# Reading a nanobody interface with SdhE

SdhE is an FAD assembly factor from Pseudomonadota that helps attach the flavin cofactor to succinate dehydrogenase. The site considered here is mostly helical, with nonpolar side chains set among arginines.

Target sequence: MSESRPAVDDAEGAGGNFPDDAGNLQSARIAWRCRRGLLELDLWLGGFWAAQRATLRSRETAAFVRLLALSDMEILDRLHGRSAPDDADVDALIQRLKNFREAK

Starting nanobody: EVQLLESGGGEVQPGGSLRLSCAASGFTVSNNMMSWYRQAPGKQREWVSTISPDGSTYYAESVKGRFTISRDNAKNTLYLQMSSLRAEDTAVYYCAKDSGNSDSLGGEAIAYWGQGTLVTVKP

Structure prediction before any mutation:
């Protein structure tokens, strides 16, 4: 189905508010996917998105979307430094997530 | 197994109303982003409306103010109330479940589709 293209196309805009519902839906989908049902990830990912989505460039938002496509265990492994570097944009975003958590 | 069964399509005069239903099984509608899409002959499938787990609703500009997405949690069913229908609304309408946290994102995040229900607005 043509509108089922990879999420990257739908999420390549800035992470902030948009003037129409299509753009606001993109932000809402990202927020929803931050809700993993695991308290640590919900607070970390959801808190980060809520606080910093307006500051993300398109490339950073795309990286966040790719991170959210991983399983909960894979995300936690990356956030806790238990995985090898893989994707430079995702790795940079992981560092930004770590800095967010450390700032409280 | 996830299944989505649309119903409620049919022929209607311009200005008329229809309510589409999407009976879901294998998952809980209220725990998921749920969407309606439509596809007119010869065109790409286009997004119509979405309801999020928290109840927030989103509409394409072409249908805003005329269509209302809703759900009935007890029946595990998604609805699309369409009013002020126009010829341009003629299409096959599809119910869609967005993938969970680990399935996929973006376009591929719509992992499950119904078979569709045809809405024809007479000229």
């Amino acid at each position: 189905m043509s509108e089922s293209r990879p999420a990257v196309d739908d999420a390549e805009g800035a992470g902030g508010n948009f003037p129409d519902d299509a753009g606001n839906l993109q932000s809402a989908r990202i927020a929803w996917r931050c809700r993993r049902g695991l308290l640590e990830l919900d607070l970390w990912l959801g808190g980060f998105w809520a606080a910093q989505r307006a500051t993300l460039r398109s490339r950073e938002t795309a990286a966040f979307v790719r991170l959210l496509a991983l399983s909960d265990m894979e995300i936690l492994d990356r956030l806790h430094g238990r995985s090898a570097p893989d994707d430079a944009d995702v790795d940079a975003l992981i560092q930004r997530l770590k800095n967010f958590r450390e700032a409280k | 197994e996830v299944q989505l069964l649309e119903s409620g399509g049919g022929e209607v005069q311009p200005g008329g109303s229809l309510r589409l239903s999407c009976a879901a099984s294998g998952f809980t509608v209220s725990n998921n982003m749920m969407s309606w899409y439509r596809q007119a002959p010869g065109k790409q499938r286009e997004w119509v409306s979405t309801i999020s787990p928290d109840g927030s609703t989103y509409y394409a500009e072409s249908v805003k103010g005329r269509f209302t997405i809703s759900r009935d949690n007890a029946k595990n069913t998604l609805y699309l109330q369409m009013s002020s229908l126009r010829a341009e609304d003629t299409a096959v309408y599809y119910c869609a479940k967005d993938s969970g946290n680990s399935d996929s994102l973006g376009g591929e995040a719509i992992a499950y589709w119904g078979q569709g229900t045809l809405v024809t607005v007479k000229p």

Numbering is sequential along each chain and follows no antibody scheme. All structures and binding effects here are model predictions, not experimental findings.

Initially, binder residues W47, T50, Y58, Y59 and K64 gather around target D21 and L25. Binder M33, P53 and D98 meet the stretch bearing target R29, W32 and R33, while CDR3 also reaches target R36 and V65. Each variant is built on and compared with the reference, the best design so far. Mutations always belong to the binder and carry forward only when a variant becomes the reference.

## The CDR loops along the target helix

Assess whether M33V/Y58E is likely to gain or lose affinity.

Prediction: Likely to lose a great deal. In the reference, M33 in CDR1 rests against target R29 and W32, and Y58 in CDR2 covers target D21, N24, L25 and A28. The variant cannot be placed reliably. Reduced packing and an acid near target D21 are plausible causes, though neither mutation is isolated.

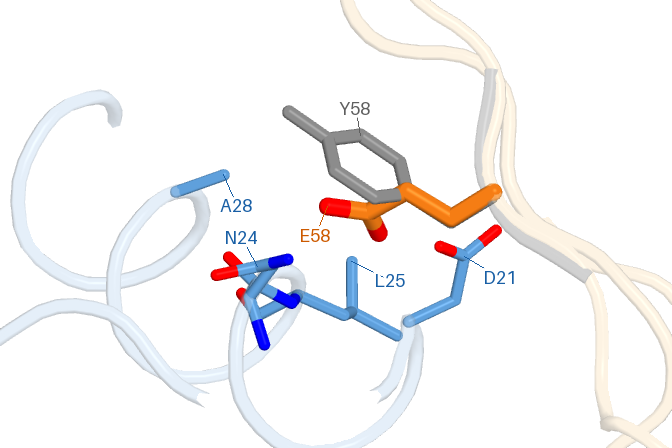
Y58E is overlaid on the reference pose beside target D21, N24, L25 and A28, with the old side chain gray, the new one orange and target residues blue. Here and below, any dashes link polar atoms that lie close in one sampled model; the text goes by what most predictions agree on, which may be fewer bonds.

What is the expected binding outcome of S104F?

Prediction: Probably unchanged binding. Serine and phenylalanine at this CDR3 position both merely graze target R33. The pose shifts and binder N101 gains a hydrogen bond to the backbone of target R35, without evident benefit.

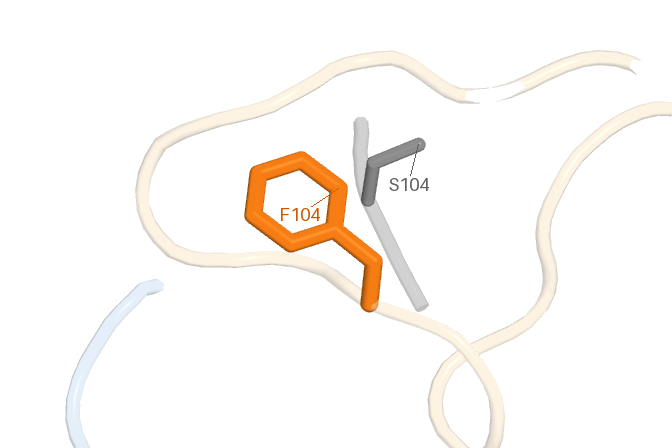
S104F is shown with the old binder overlaid on the new pose.

Is binding lost with D54Y/G100M?

Prediction: Yes, binding is expected to decline. D54 in CDR2 has no stable contact beforehand, and G100 in CDR3 only brushes target W32. The variant has no dependable pose, so contacts cannot explain the loss.

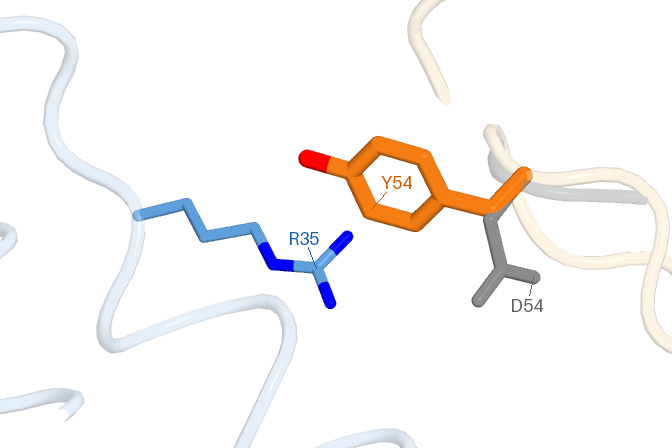
D54Y is overlaid on the reference pose near target R35.

What verdict would you give G100M/S102F?

Prediction: Neutral; modelled binding is flat. In CDR3, M100 now lies against target W32 and R33, and position 102, previously free, meets target R33, L68 and A69. However, the pose moves and binder N101 leaves target R36, perhaps offsetting the added packing.

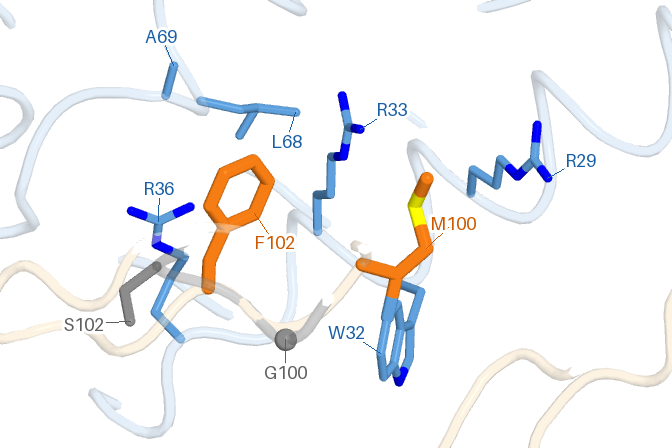
G100M/S102F is shown with target R29, W32, R33, R36, L68 and A69.

Make a call on L105I/E108S: keep, cut or indifferent?

Prediction: Indifferent; computed binding holds. CDR3 position 105 trades packing against target R33 and V65 for a glancing touch on A69, while the previously unengaged position 108 skims target R33. In the shifted pose, binder N101 hydrogen-bonds to the backbone of target R35, which may compensate.

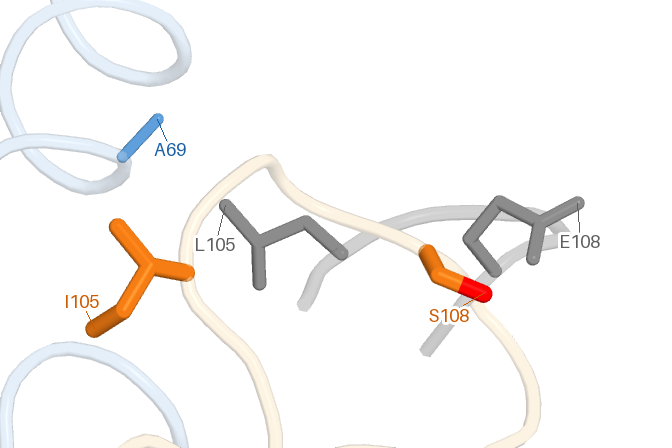
L105I/E108S is shown with target A69.

Assess whether D98E/N101W is likely to gain or lose affinity.

Prediction: Likely neither. D98 in CDR3 forms salt bridges with target R29 and R33 and touches W32, whereas the longer glutamate retains only R29. Binder W101 meets target R36 as asparagine does. The pose shifts and binder W47 leaves target D21 and A22. These contacts do not explain the lack of a penalty.

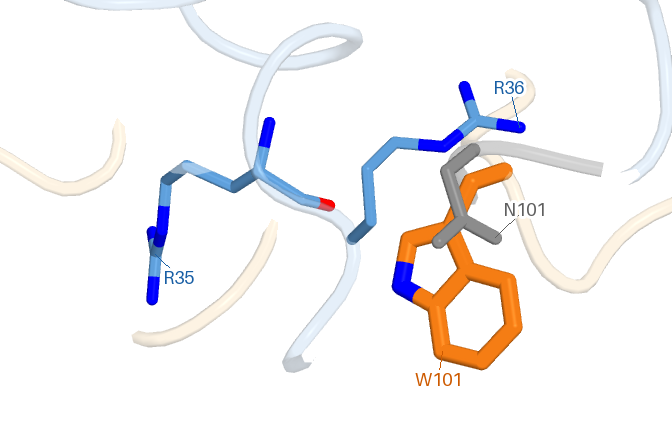
N101W is shown beside target R35 and R36.

What is the expected binding outcome of M33F/D54G?

Prediction: Probably improved binding, and this variant becomes the reference. F33 keeps methionine's contacts with target R29 and W32 and adds L25 and A28, suggesting that the ring covers this helix face more fully. Binder position 54 remains unengaged, and N101 leaves target R36 as the pose adjusts. The contacts point toward F33, but G54 may also contribute.

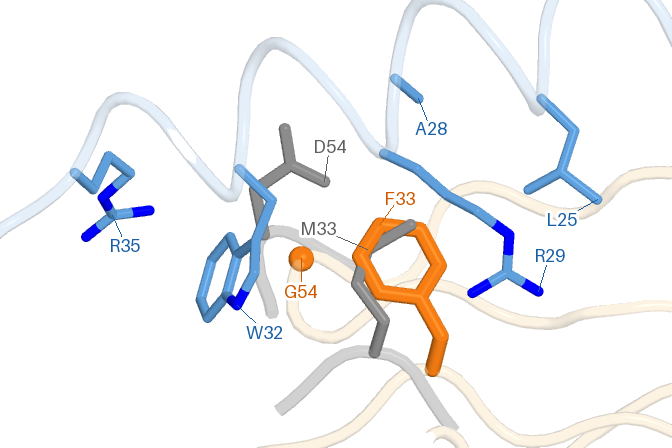
M33F/D54G is shown with target L25, A28, R29, W32 and R35.

## Around target L25, R29 and R33

Is binding lost with T50Q/D98E?

Prediction: Yes, predicted binding falls steeply. In the reference, T50 in CDR2 sits against target L25, and binder D98 pairs with target R29. No reliable pose emerges for the variant. Since D98E is tolerated in an earlier pairing, crowding by glutamine is a reasonable but unproven explanation.

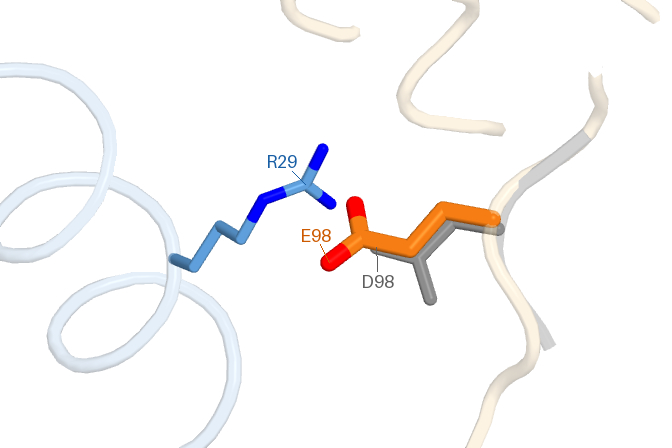
D98E is overlaid on the reference pose beside target R29.

What verdict would you give S99D?

Prediction: Neutral; expected binding stays level. This CDR3 position goes from no lasting contact to a light touch on target W32. The pose changes, adding backbone hydrogen bonds from binder S102 and S104 to target R29 and from binder D103 to target Q26. Extra hydrogen bonds evidently need not yield a net gain.

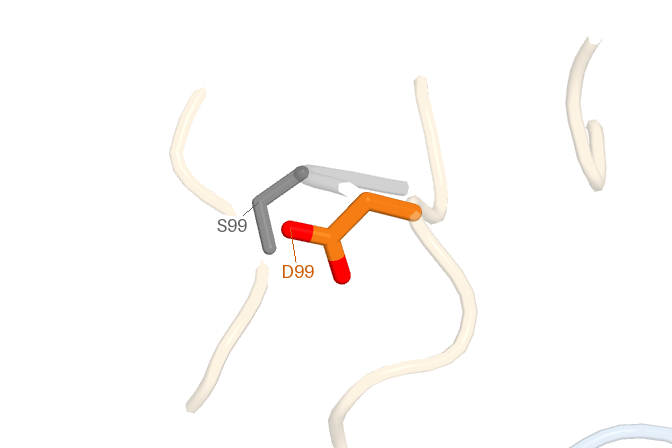
S99D is shown with the old binder overlaid on the new pose.

Make a call on G100Q/S104M: keep, cut or indifferent?

Prediction: Indifferent; modelled binding is about the same. The backbone hydrogen bond from binder G100 to target R33 disappears as the pose shifts, and position 104 stays out of contact. That bond appears dispensable here.

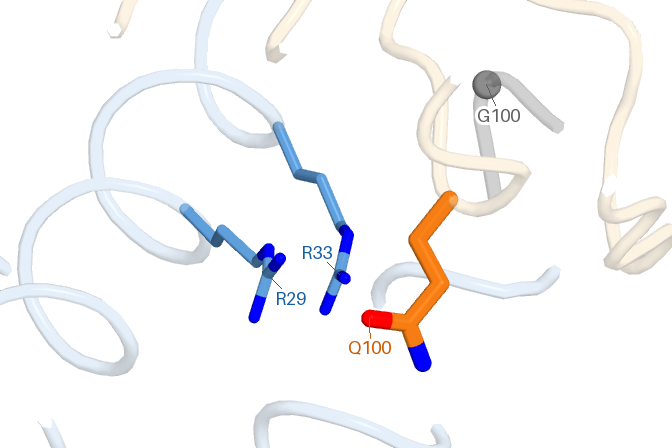
G100Q is shown with target R29 and R33.

Assess whether Y58L/G107W is likely to gain or lose affinity.

Prediction: Likely to lose heavily. Binder Y58 lies across target D21, N24 and L25, while G107 in CDR3 just reaches target R29. The variant finds no convincing placement. Leucine may be a poor substitute for the broad ring, tryptophan may crowd the loop, or both.

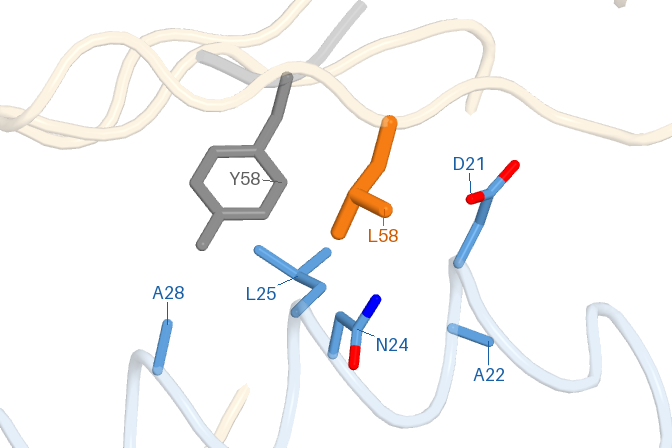
Y58L is shown with target D21, A22, N24, L25 and A28.

What is the expected binding outcome of S99D/G100P?

Prediction: Probably stronger binding, making this the reference. Position 100 gives up its backbone hydrogen bond to target R33, but binder D99, S102 and S104 now form such bonds with that arginine. In the new pose, binder D103 also meets target R66. Because S99D alone is neutral, proline appears to matter, alone or with aspartate, perhaps by restricting the loop's shape.

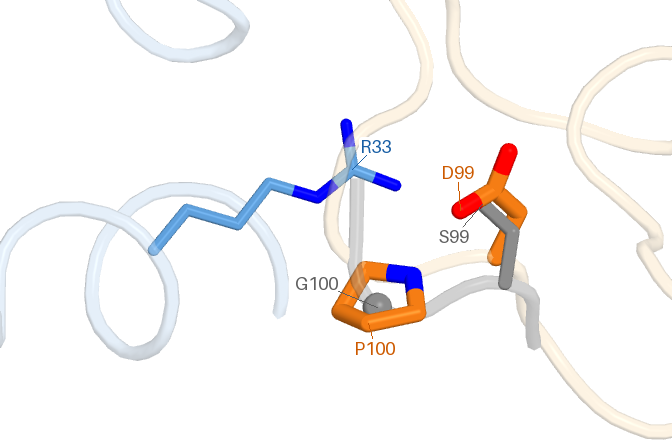
S99D/G100P is shown with target R33.

## The W32 face and the helix bearing target V65

Is binding lost with F33M/D103E?

Prediction: Yes, computed binding weakens. Methionine retains target A28, R29 and W32 but loses L25. Binder position 103 goes from packing against target R66 to skimming V65, R66 and A69. Either change could be responsible, and new contacts from binder D98 and P100 to target W32 in the shifted pose do not make up the difference.

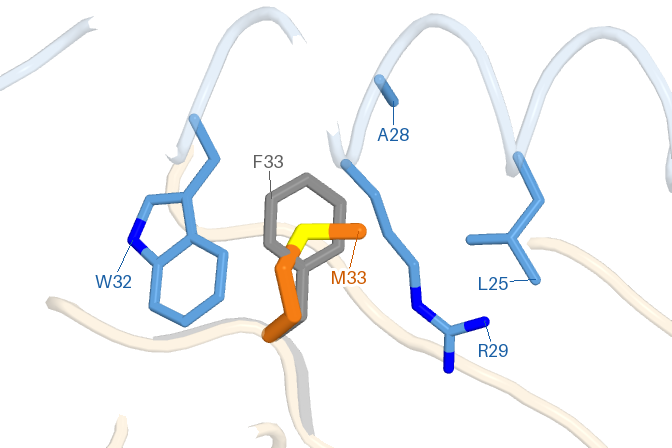
F33M is shown with target L25, A28, R29 and W32.

What verdict would you give D103E/L105F?

Prediction: Unfavourable; predicted binding goes down. Binder L105 nestles among target Q26, R29, I30 and V65, whereas phenylalanine only brushes Q26. E103 keeps target R66 and adds V65, but binder D99 and S104 lose their backbone bonds to target R33. The ring may fit poorly, although D103E, shared with the previous variant, could also be at fault.

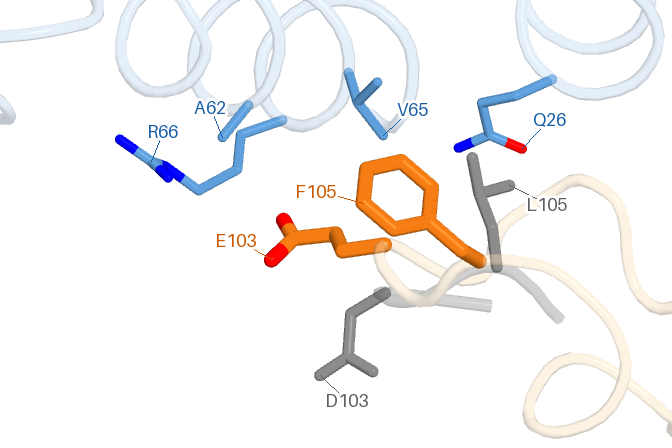
D103E/L105F is shown with target Q26, A62, V65 and R66.

Make a call on N31D/P53E: keep, cut or indifferent?

Prediction: Cut; modelled binding worsens. Position 31 in CDR1 grazes target W32 either way. In CDR2, E53 preserves proline's contact with target W32 and adds a salt bridge to R35, while binder P100 also gains target W32. Losing proline's backbone constraint may cost more than the charge pair returns, but N31D cannot be excluded.

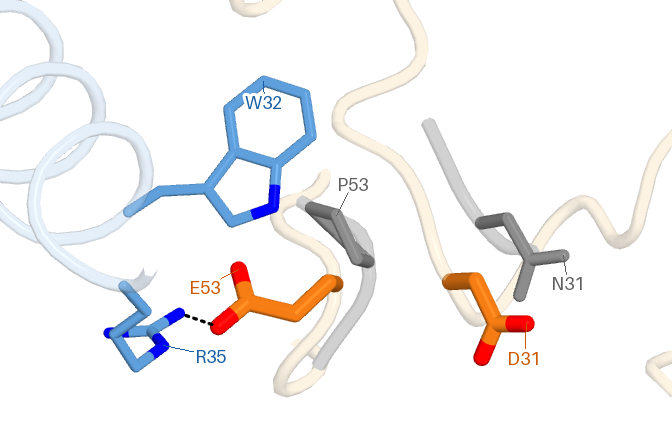
N31D/P53E is shown with target W32 and R35.

Assess whether F33L is likely to gain or lose affinity.

Prediction: Likely to lose by a wide margin. Phenylalanine spans target L25, A28, R29 and W32, and with leucine no trustworthy pose remains. This isolated change suggests that hydrophobicity alone is insufficient and that the ring's reach and flat shape matter.

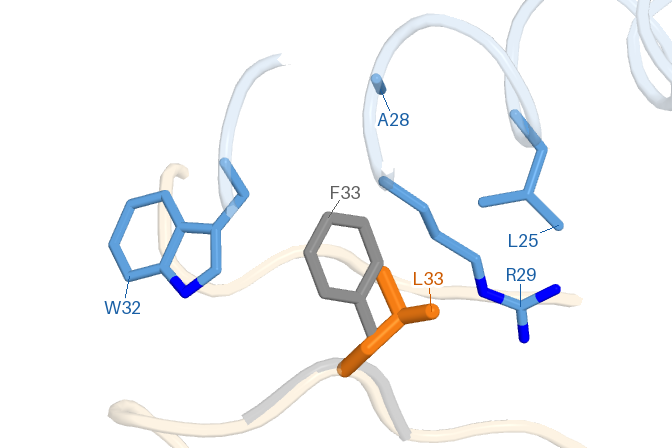
F33L is overlaid on the reference pose with target L25, A28, R29 and W32.

What is the expected binding outcome of G107V?

Prediction: Probably improved binding, so this becomes the reference. Neither glycine nor valine holds a steady target contact here. Elsewhere, binder D98 regains its salt bridge with target R33, and binder L105 adds a backbone hydrogen bond to target R29. Valine may act indirectly by limiting CDR3 flexibility.

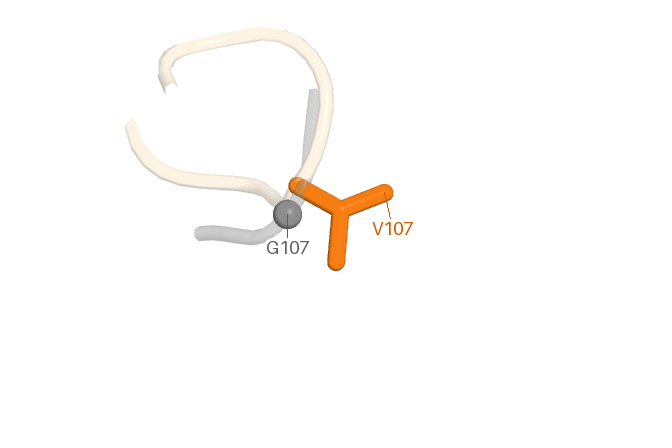
G107V is shown in close-up.

Is binding lost with P53W?

Prediction: Yes, expected binding drops sharply. Tryptophan keeps the contact with target W32 and adds R35, while binder D98 and P100 also settle against target W32. These gains do not explain the decline. As with P53E, removing proline may disturb the shape of CDR2.

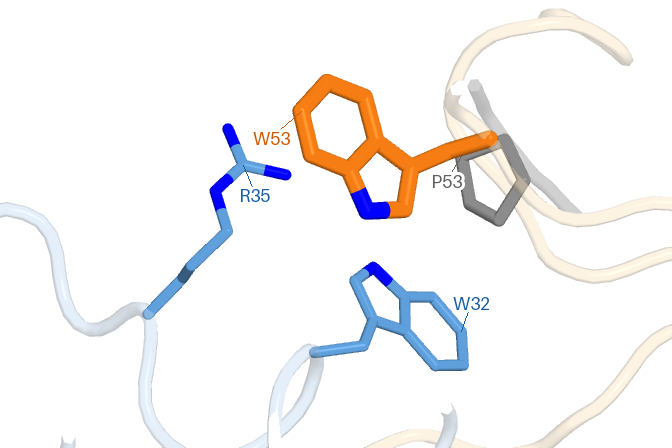
P53W is shown with target W32 and R35.

## The whole interface

The best design carries M33F/D54G/S99D/G100P/G107V. It is predicted to bind far better than the start, with moderate confidence in the modelled interface.

Final sequence: EVQLLESGGGEVQPGGSLRLSCAASGFTVSNNFMSWYRQAPGKQREWVSTISPGGSTYYAESVKGRFTISRDNAKNTLYLQMSSLRAEDTAVYYCAKDDPNSDSLGVEAIAYWGQGTLVTVKP

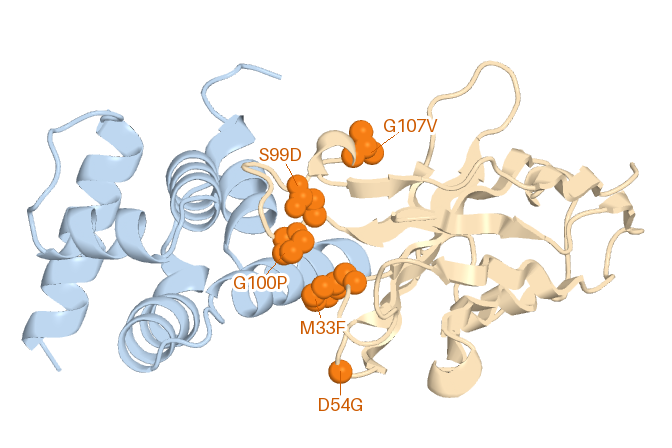
The final complex shows the target in pale blue and the binder in pale orange, with side chains that differ from the start as orange spheres.

The predictions favour phenylalanine at binder position 33, covering target L25, A28, R29 and W32, with proline at binder position 53 alongside. Around target D21 and L25, they support retaining the binder's aromatic Y58 and small T50, although both are changed only in pairs. Binder W47, Y59 and K64 complete that patch but are never varied.

In CDR3, the predictions favour an acid at position 98 facing target R29 and R33, leucine at 105 between the target helices, and tentatively aspartate at 103 beside target R66. Binder D99, P100 and V107 appear to support a loop shape that presents its backbone to the target's arginines.

The changes to avoid, by these predictions, are aliphatic replacements for binder F33, loss of the ring at 58 and larger residues in place of P53. Added contacts alone are a poor guide, since several variants gain them with no predicted improvement in binding.